Q: The target is an Hpt domain protein from Lysobacter: MTIHFPELAKLLENDQNKLQRVVWEFYRSSIKDLRRLEQAAAANEWQSVQRLAQRIQIGCLQLGEHDAANAAAGLAHSSAEFFADAYRQSLPQIVQTLDRAEEFVARGIAERNLPPDSAGVDITRH

The starting design is a nanobody: EVQLVESGGGLVQPGGSLRLSCAASGRTDSLEAMAWFRQAPGQEREFVAGIFLTLRLTLYADSVRGRFTNSRDNSKNTLYLQMNSLRAEDTAVYYCAAQDELDLDNPTSPSAFDYWGQGTLVTVSS

Predicted starting complex, target first:
């Protein structure tokens, strides 16, 4: 038995459809923001790095993912001189939350598409 | 925009194999899903197999599970459908399709897909 994102689930009164949508929106937005953050860092656009890290932090807080939120906050305070170290320290916690979000959404899609006694969609992870 | 071009259709005996290809070009970096659909005469298009690009998730219609394998070559923006153990009921025009934004509620519905190829005919005849 796993309860993913328990703080968010309690806030949403265990409405699984709302939970799925919030987690999907977080995941989709955050993987795009992370990619854009890396591009901004490579281009020395440090205001963009800060803004994108803050957006990821807010999303993590909304999910109740406090370790990832703290990691994103650390990244938002980095500068050109310290970015590589900050990124290396912060990325594992952020990726861990993203992996949990991805798994949660994928499982929800699978469960909605598995009929109890007839043919349905076969779920495979690639 | 996005263009999709299918190839690999043809005539094959029952039990045989075919491999379909779908080459995607244009602004493909925003795509969230790619899939194969098929349409037999007098019937509606039906979902066959899909790869969800942001979720690392692959779905199959139950009628093709275990016989068809969906895969993607990331370096060439090409979606493949390996079809083994073909049956007469697999006879259809096969379409490649893509979604800009994943329809979380109805991810395998034809209405969720923004871009469509012209189709390639697969005939399985004994």
């Amino acid at each position: 038995m796993t309860i993913h994102f328990p703080e968010l689930a309690k806030l949403l009164e265990n409405d699984q459809n709302k939970l799925q949508r919030v987690v999907w929106e977080f995941y989709r937005s955050s993987i795009k923001d992370l990619r854009r953050l890396e591009q901004a860092a490579a281009a020395n656009e440090w205001q963009s790095v800060q803004r994108l890290a803050q957006r990821i932090q807010i999303g993590c807080l909304q999910l109740g993912e406090h370790d990832a939120a703290n990691a994103a906050a650390g990244l938002a305070h980095s500068s050109a001189e310290f970015f590589a170290d900050a990124y290396r320290q912060s990325l594992p916690q952020i990726v861990q939350t993203l992996d949990r979000a991805e798994e949660f959404v994928a499982r929800g899609i699978a469960e909605r598409n598995l009929p109890p006694d007839s043919a349905g969609v076969d779920i495979t992870r690639h | 925009e996005v263009q999709l071009v299918e190839s690999g259709g043809g005539l094959v005996q029952p039990g045989g194999s075919l491999r379909l290809s779908c080459a995607a070009s244009g602004r493909t970096d925003s795509l969230e899903a790619m899939a194969w659909f098929r349409q037999a005469p007098g019937q509606e298009r039906e979902f066959v197999a899909g790869i969800f690009l942001t979720l690392r998730l692959t779905l199959y219609a139950d009628s093709v599970r275990g016989r068809f394998t969906n895969s993607r070559d990331n370096s060439k923006n090409t979606l493949y459908l390996q079809m083994n153990s073909l049956r007469a009921e697999d006879t259809a025009v096969y379409y490649c399709a893509a979604q800009d934004e994943l329809d979380l509620d109805n991810p395998t519905s034809p209405s969720a897909f923004d871009y469509w190829g012209q189709g390639t005919l697969v005939t399985v005849s004994s």

How does it sit?

A: All structures and binding effects here are computed, not measured. With each chain numbered sequentially, the binder's CDR2 lays Leu55 and Leu57 against the target's helices, while its Arg56 pairs with target Asp99 and Glu102. In CDR3, Leu102 and Leu104 rest on target Trp24. Binder Glu32 and Asp105 form salt bridges with target Arg28 and Arg21, respectively, and binder residues 58 to 65 run alongside the target's C-terminal strand.

Q: Would you call E32L/F52N a stronger or weaker binder?

A: Much weaker, by prediction, with no reliable pose. Leucine cannot keep Glu32's salt bridge to target Arg28, which may matter. Binder Phe52 has no consistent target contact, though replacing it could disturb its loop.

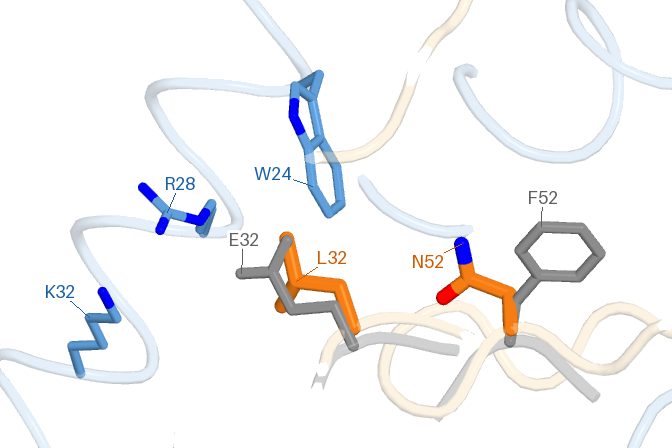
E32L/F52N, with old side chains gray, new ones orange, and target Trp24, Arg28 and Lys32 blue. Here and below, any dashes link polar atoms that lie close in one sampled model; only those that persist from model to model count as bonds in the text.

Q: Would E32N/I51E/L59V bind better or worse than the start?

A: Far worse, as modelled, and its placement is uncertain. Binder position 32 again loses its charge, while Ile51, which lies against target His126, gains one. Leu59, beside target Val121, shrinks. Any of these could contribute.

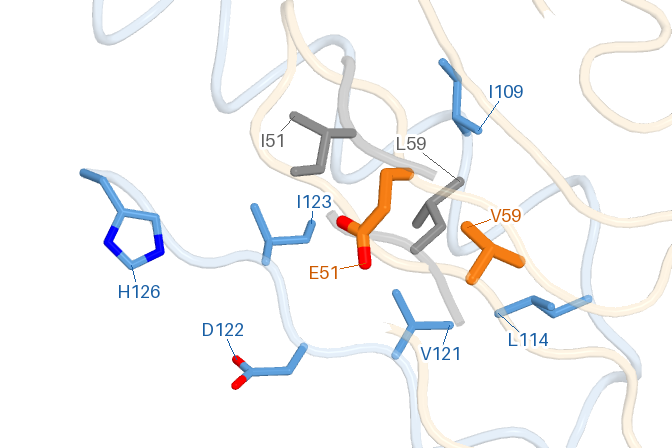
L59V and I51E near target Val121, Asp122, Ile123 and His126.

Q: L53S/L55F/A112S would impair recognition. True?

A: True, predicted recognition is badly impaired, with no convincing pose. Of these binder residues, only Leu55 has steady contacts, among target Trp24, Tyr27, Glu102 and Val105. A rigid phenyl ring may fit poorly there.

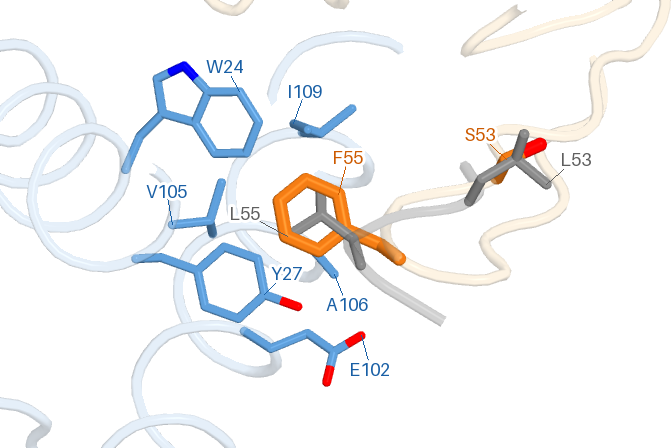
L55F and L53S near target Trp24, Tyr27, Glu102 and Val105.

Q: Should L57V/L102M count as a gain-of-binding variant?

A: No, it is predicted to lose binding. Binder Leu57 spans target Ala106, Ile109 and Ile123, whereas the shorter valine reaches only Ala106. Binder Met102 keeps target Trp24 and adds Ile109, apparently without compensating.

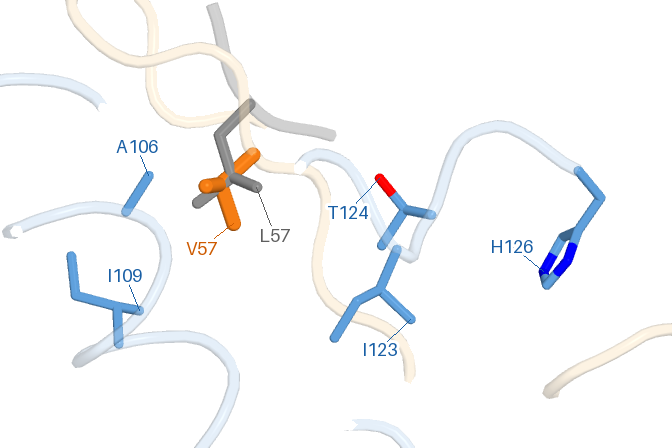
L57V near target Ala106, Ile109 and Ile123.

Q: Does F52I/L57P/L59I make a stronger or weaker binder?

A: Weaker, as computed. Both new isoleucines reach target Ile109, but binder Pro57 loses it. Nearby, binder Leu55 leaves target Trp24, and binder Arg56 loses its salt bridge to target Glu102. Proline restricts the backbone and may reshape the loop.

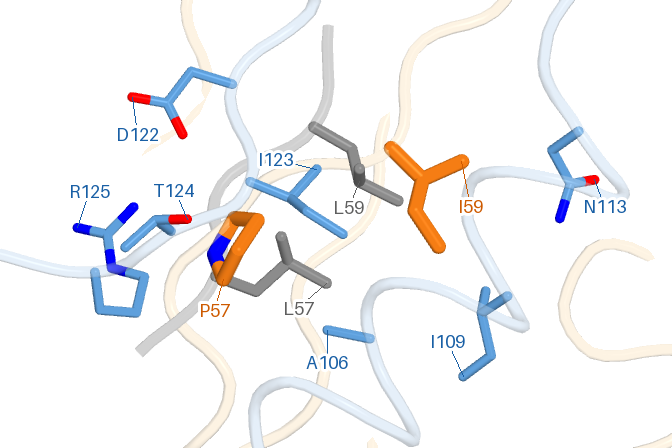
L57P and L59I near target Ala106, Ile109, Asn113 and Ile123.

Q: Would F52L/T54S/R56K/L59S bind better or worse?

A: Worse, by prediction, so the start remains the best design so far. Binder Lys56 keeps the salt bridge to target Asp99 but lets go of Glu102, and binder Leu55 loses much of its packing. New contacts, including a hydrogen bond from binder Ser54 to target Glu102, seem insufficient.

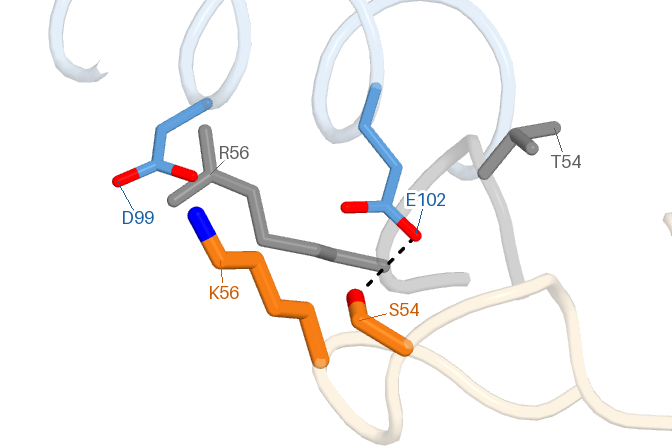
R56K and T54S near target Asp99 and Glu102, with the old binder laid onto the new pose.

Q: T54E/L55I would impair recognition. True?

A: Not true; predicted recognition improves, and both changes carry forward. Binder Glu54 keeps threonine's backbone hydrogen bond to target Tyr27 and adds a salt bridge to Arg35, a plausible source of the gain. Binder Ile55 trades packing on target Tyr27 for Ala106. Some contacts with the target's strand are lost.

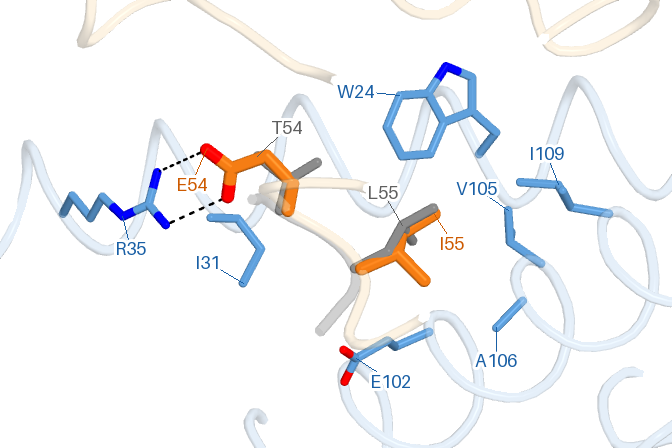
T54E/L55I near target Trp24, Arg35, Glu102, Val105 and Ala106.

Q: On that background, is R56E/L59F/D105Q/T108Q a gain-of-binding variant?

A: No, computed binding falls sharply, leaving no dependable pose. Reversing binder Arg56's charge would put an acid beside target Asp99 and Glu102, where repulsion is likely. Binder Gln105 also cannot keep aspartate's salt bridge to target Arg21.

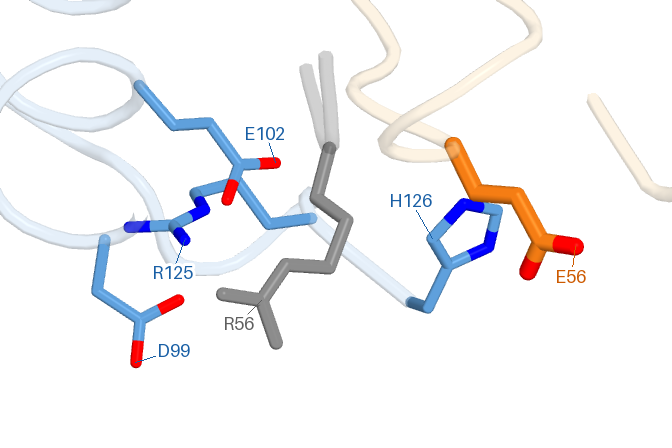
R56E near target Asp99, Glu102, Arg125 and His126, with the variant laid onto the earlier design's pose.

Q: Would you call R56K/L57Q/L104R/T108L stronger or weaker?

A: Far weaker, as modelled, and it cannot be placed with confidence. Binder Leu57 and Leu104 both cover target Ile109, and both become polar. The new arginine would also bring positive charge near target Arg21 and Arg112, probably a poor match.

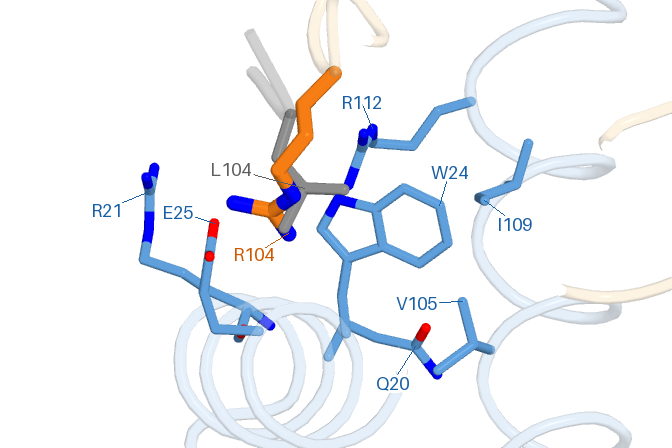
L104R near target Arg21, Trp24, Ile109 and Arg112.

Q: Would E54W/R56G bind better or worse than the best design so far?

A: Worse, by prediction. Binder Trp54 spreads over target Trp24, Arg28, Ile31 and Lys32 but gives up the bridge to Arg35. Binder Gly56 makes a backbone hydrogen bond with target Arg125 in place of the bridges to Asp99 and Glu102. Extra packing apparently cannot replace those charge pairs.

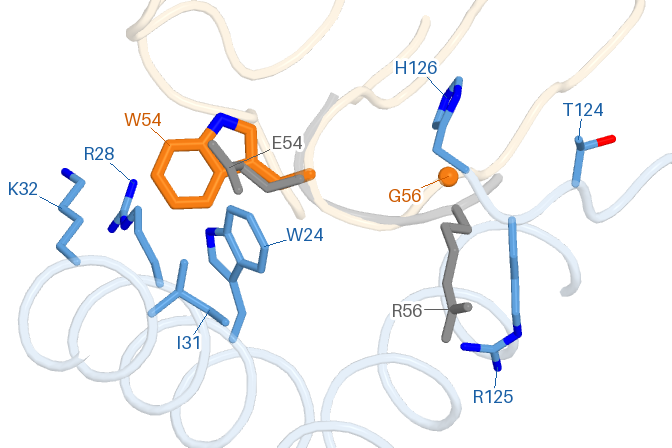
E54W/R56G near target Trp24, Arg28, Ile31, Lys32 and Arg125.

Q: R56Y/L104V would impair recognition. True?

A: True, modelled recognition suffers. Binder Tyr56 rests on target His126 without arginine's salt bridges. Binder Val104, shorter than leucine, loses target Trp24 and the backbone hydrogen bond to Arg112. Either change could be responsible.

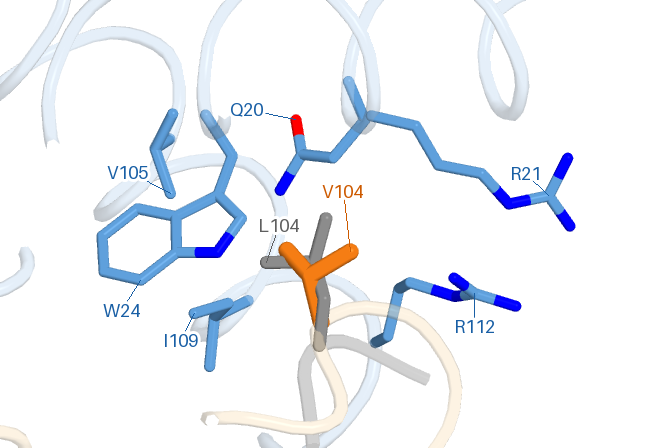
L104V near target Gln20, Arg21, Trp24, Ile109 and Arg112.

Q: Does R56S/D105V gain binding?

A: No, it is expected to lose binding. Binder Ser56 hydrogen-bonds to target Glu102 and His126, but has no charge. Binder Val105 only grazes target Arg112, where aspartate pairs with Arg21. Losing salt bridges at both sites is the likely cost.

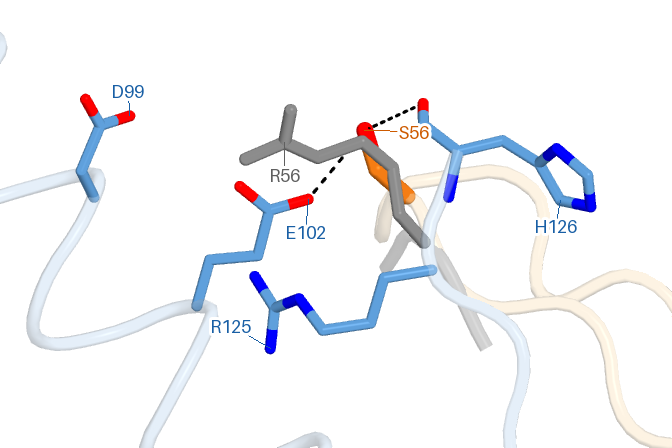
R56S near target Asp99, Glu102 and His126.

Q: Is R56Y/L57W/T58Y a stronger or weaker binder?

A: Much weaker, as computed, with no trustworthy pose. The binder again gives up Arg56's salt bridges, and consecutive aromatic rings may crowd the spot where its Leu57 meets target Ala106 and Ile109.

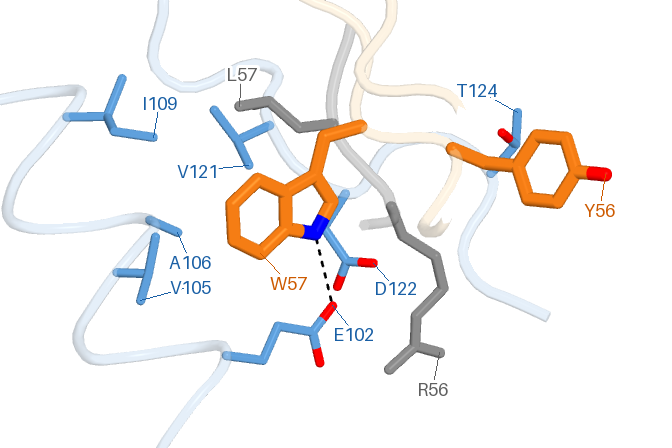
L57W and R56Y near target Glu102, Val105, Ala106 and Ile109.

Q: Would S30E/E32D/D105Y bind better or worse?

A: Better, by prediction, and it becomes the best design so far. Binder Tyr105 gives up the salt bridge to target Arg21 but lies against Asn17, Arg21 and Arg112, hydrogen-bonding to Asn17's backbone. Aromatic rings pack well against arginine, which may let tyrosine offer what valine cannot. Binder Asp32 keeps the bridge to target Arg28 while losing one to Lys32, and binder Glu30 just brushes that arginine.

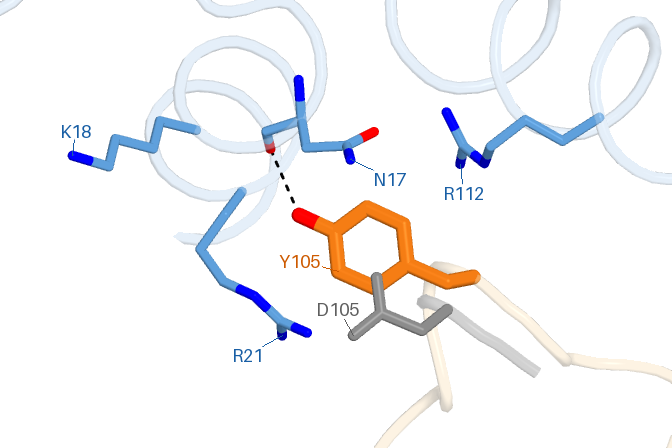
D105Y near target Asn17, Lys18, Arg21 and Arg112.

Q: Adding A33V/L59G/D100E/T108V would impair recognition. True?

A: Not true; computed recognition improves, and these changes stay. Binder Val108 takes over the contact with target Val121 from binder Leu59. Glycine may make room, since binder Phe47 and Phe52 now reach target Val121 and Ile123, respectively. Binder Ile55 regains target Tyr27 but loses Trp24, Val105 and Ala106. Binder Glu100 keeps a backbone hydrogen bond to target Arg28, and contacts suggest no role for A33V.

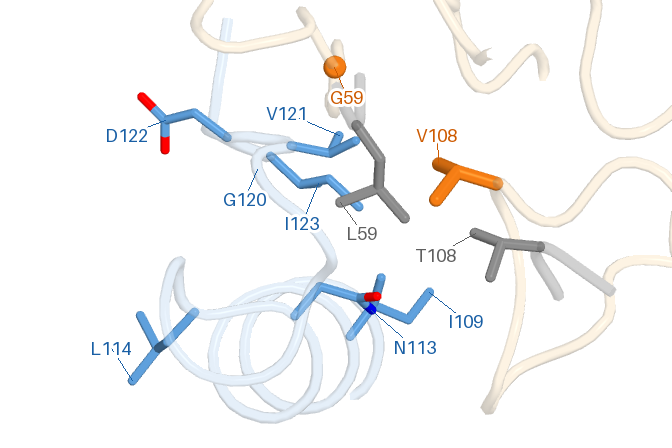
L59G and T108V near target Asn113, Val121, Asp122 and Ile123.

Q: Which design is best overall?

A: The one carrying S30E/E32D/A33V/T54E/L55I/L59G/D100E/D105Y/T108V. It is predicted to bind far better than the start, with a confidently modelled interface. Its sequence is: EVQLVESGGGLVQPGGSLRLSCAASGRTDELDVMAWFRQAPGQEREFVAGIFLEIRLTGYADSVRGRFTNSRDNSKNTLYLQMNSLRAEDTAVYYCAAQEELDLYNPVSPSAFDYWGQGTLVTVSS

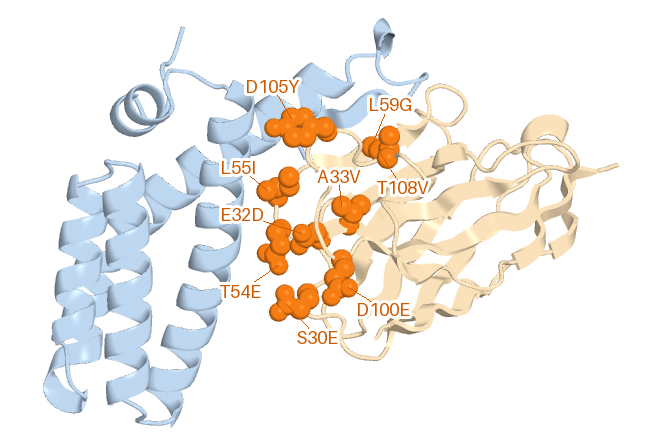
The final complex, with the target pale blue, the binder pale orange and side chains that differ from the start as orange spheres.

Q: What does this target want from a binder?

A: Every round combines changes, so individual roles are inferred. The predictions favor acids at binder positions 30, 32 and 54, facing target Arg28, Lys32 and Arg35, and arginine at binder position 56, facing target Glu102. They favor binder leucines at 57, 102 and 104 over the patch formed by target Trp24, Ala106 and Ile109, with an aliphatic residue at binder position 55 and tyrosine at 105. Along the target's strand, they favor backbone pairing and hydrophobic cover for target Val121 and Ile123, seen with binder Gly59, Val108, Phe47 and Phe52 together.

They disfavor designs that remove the binder's charge at 32, replace its Arg56, shorten its Leu57 or Leu104 or make them polar, or put proline or bulky rings into its 54 to 58 stretch.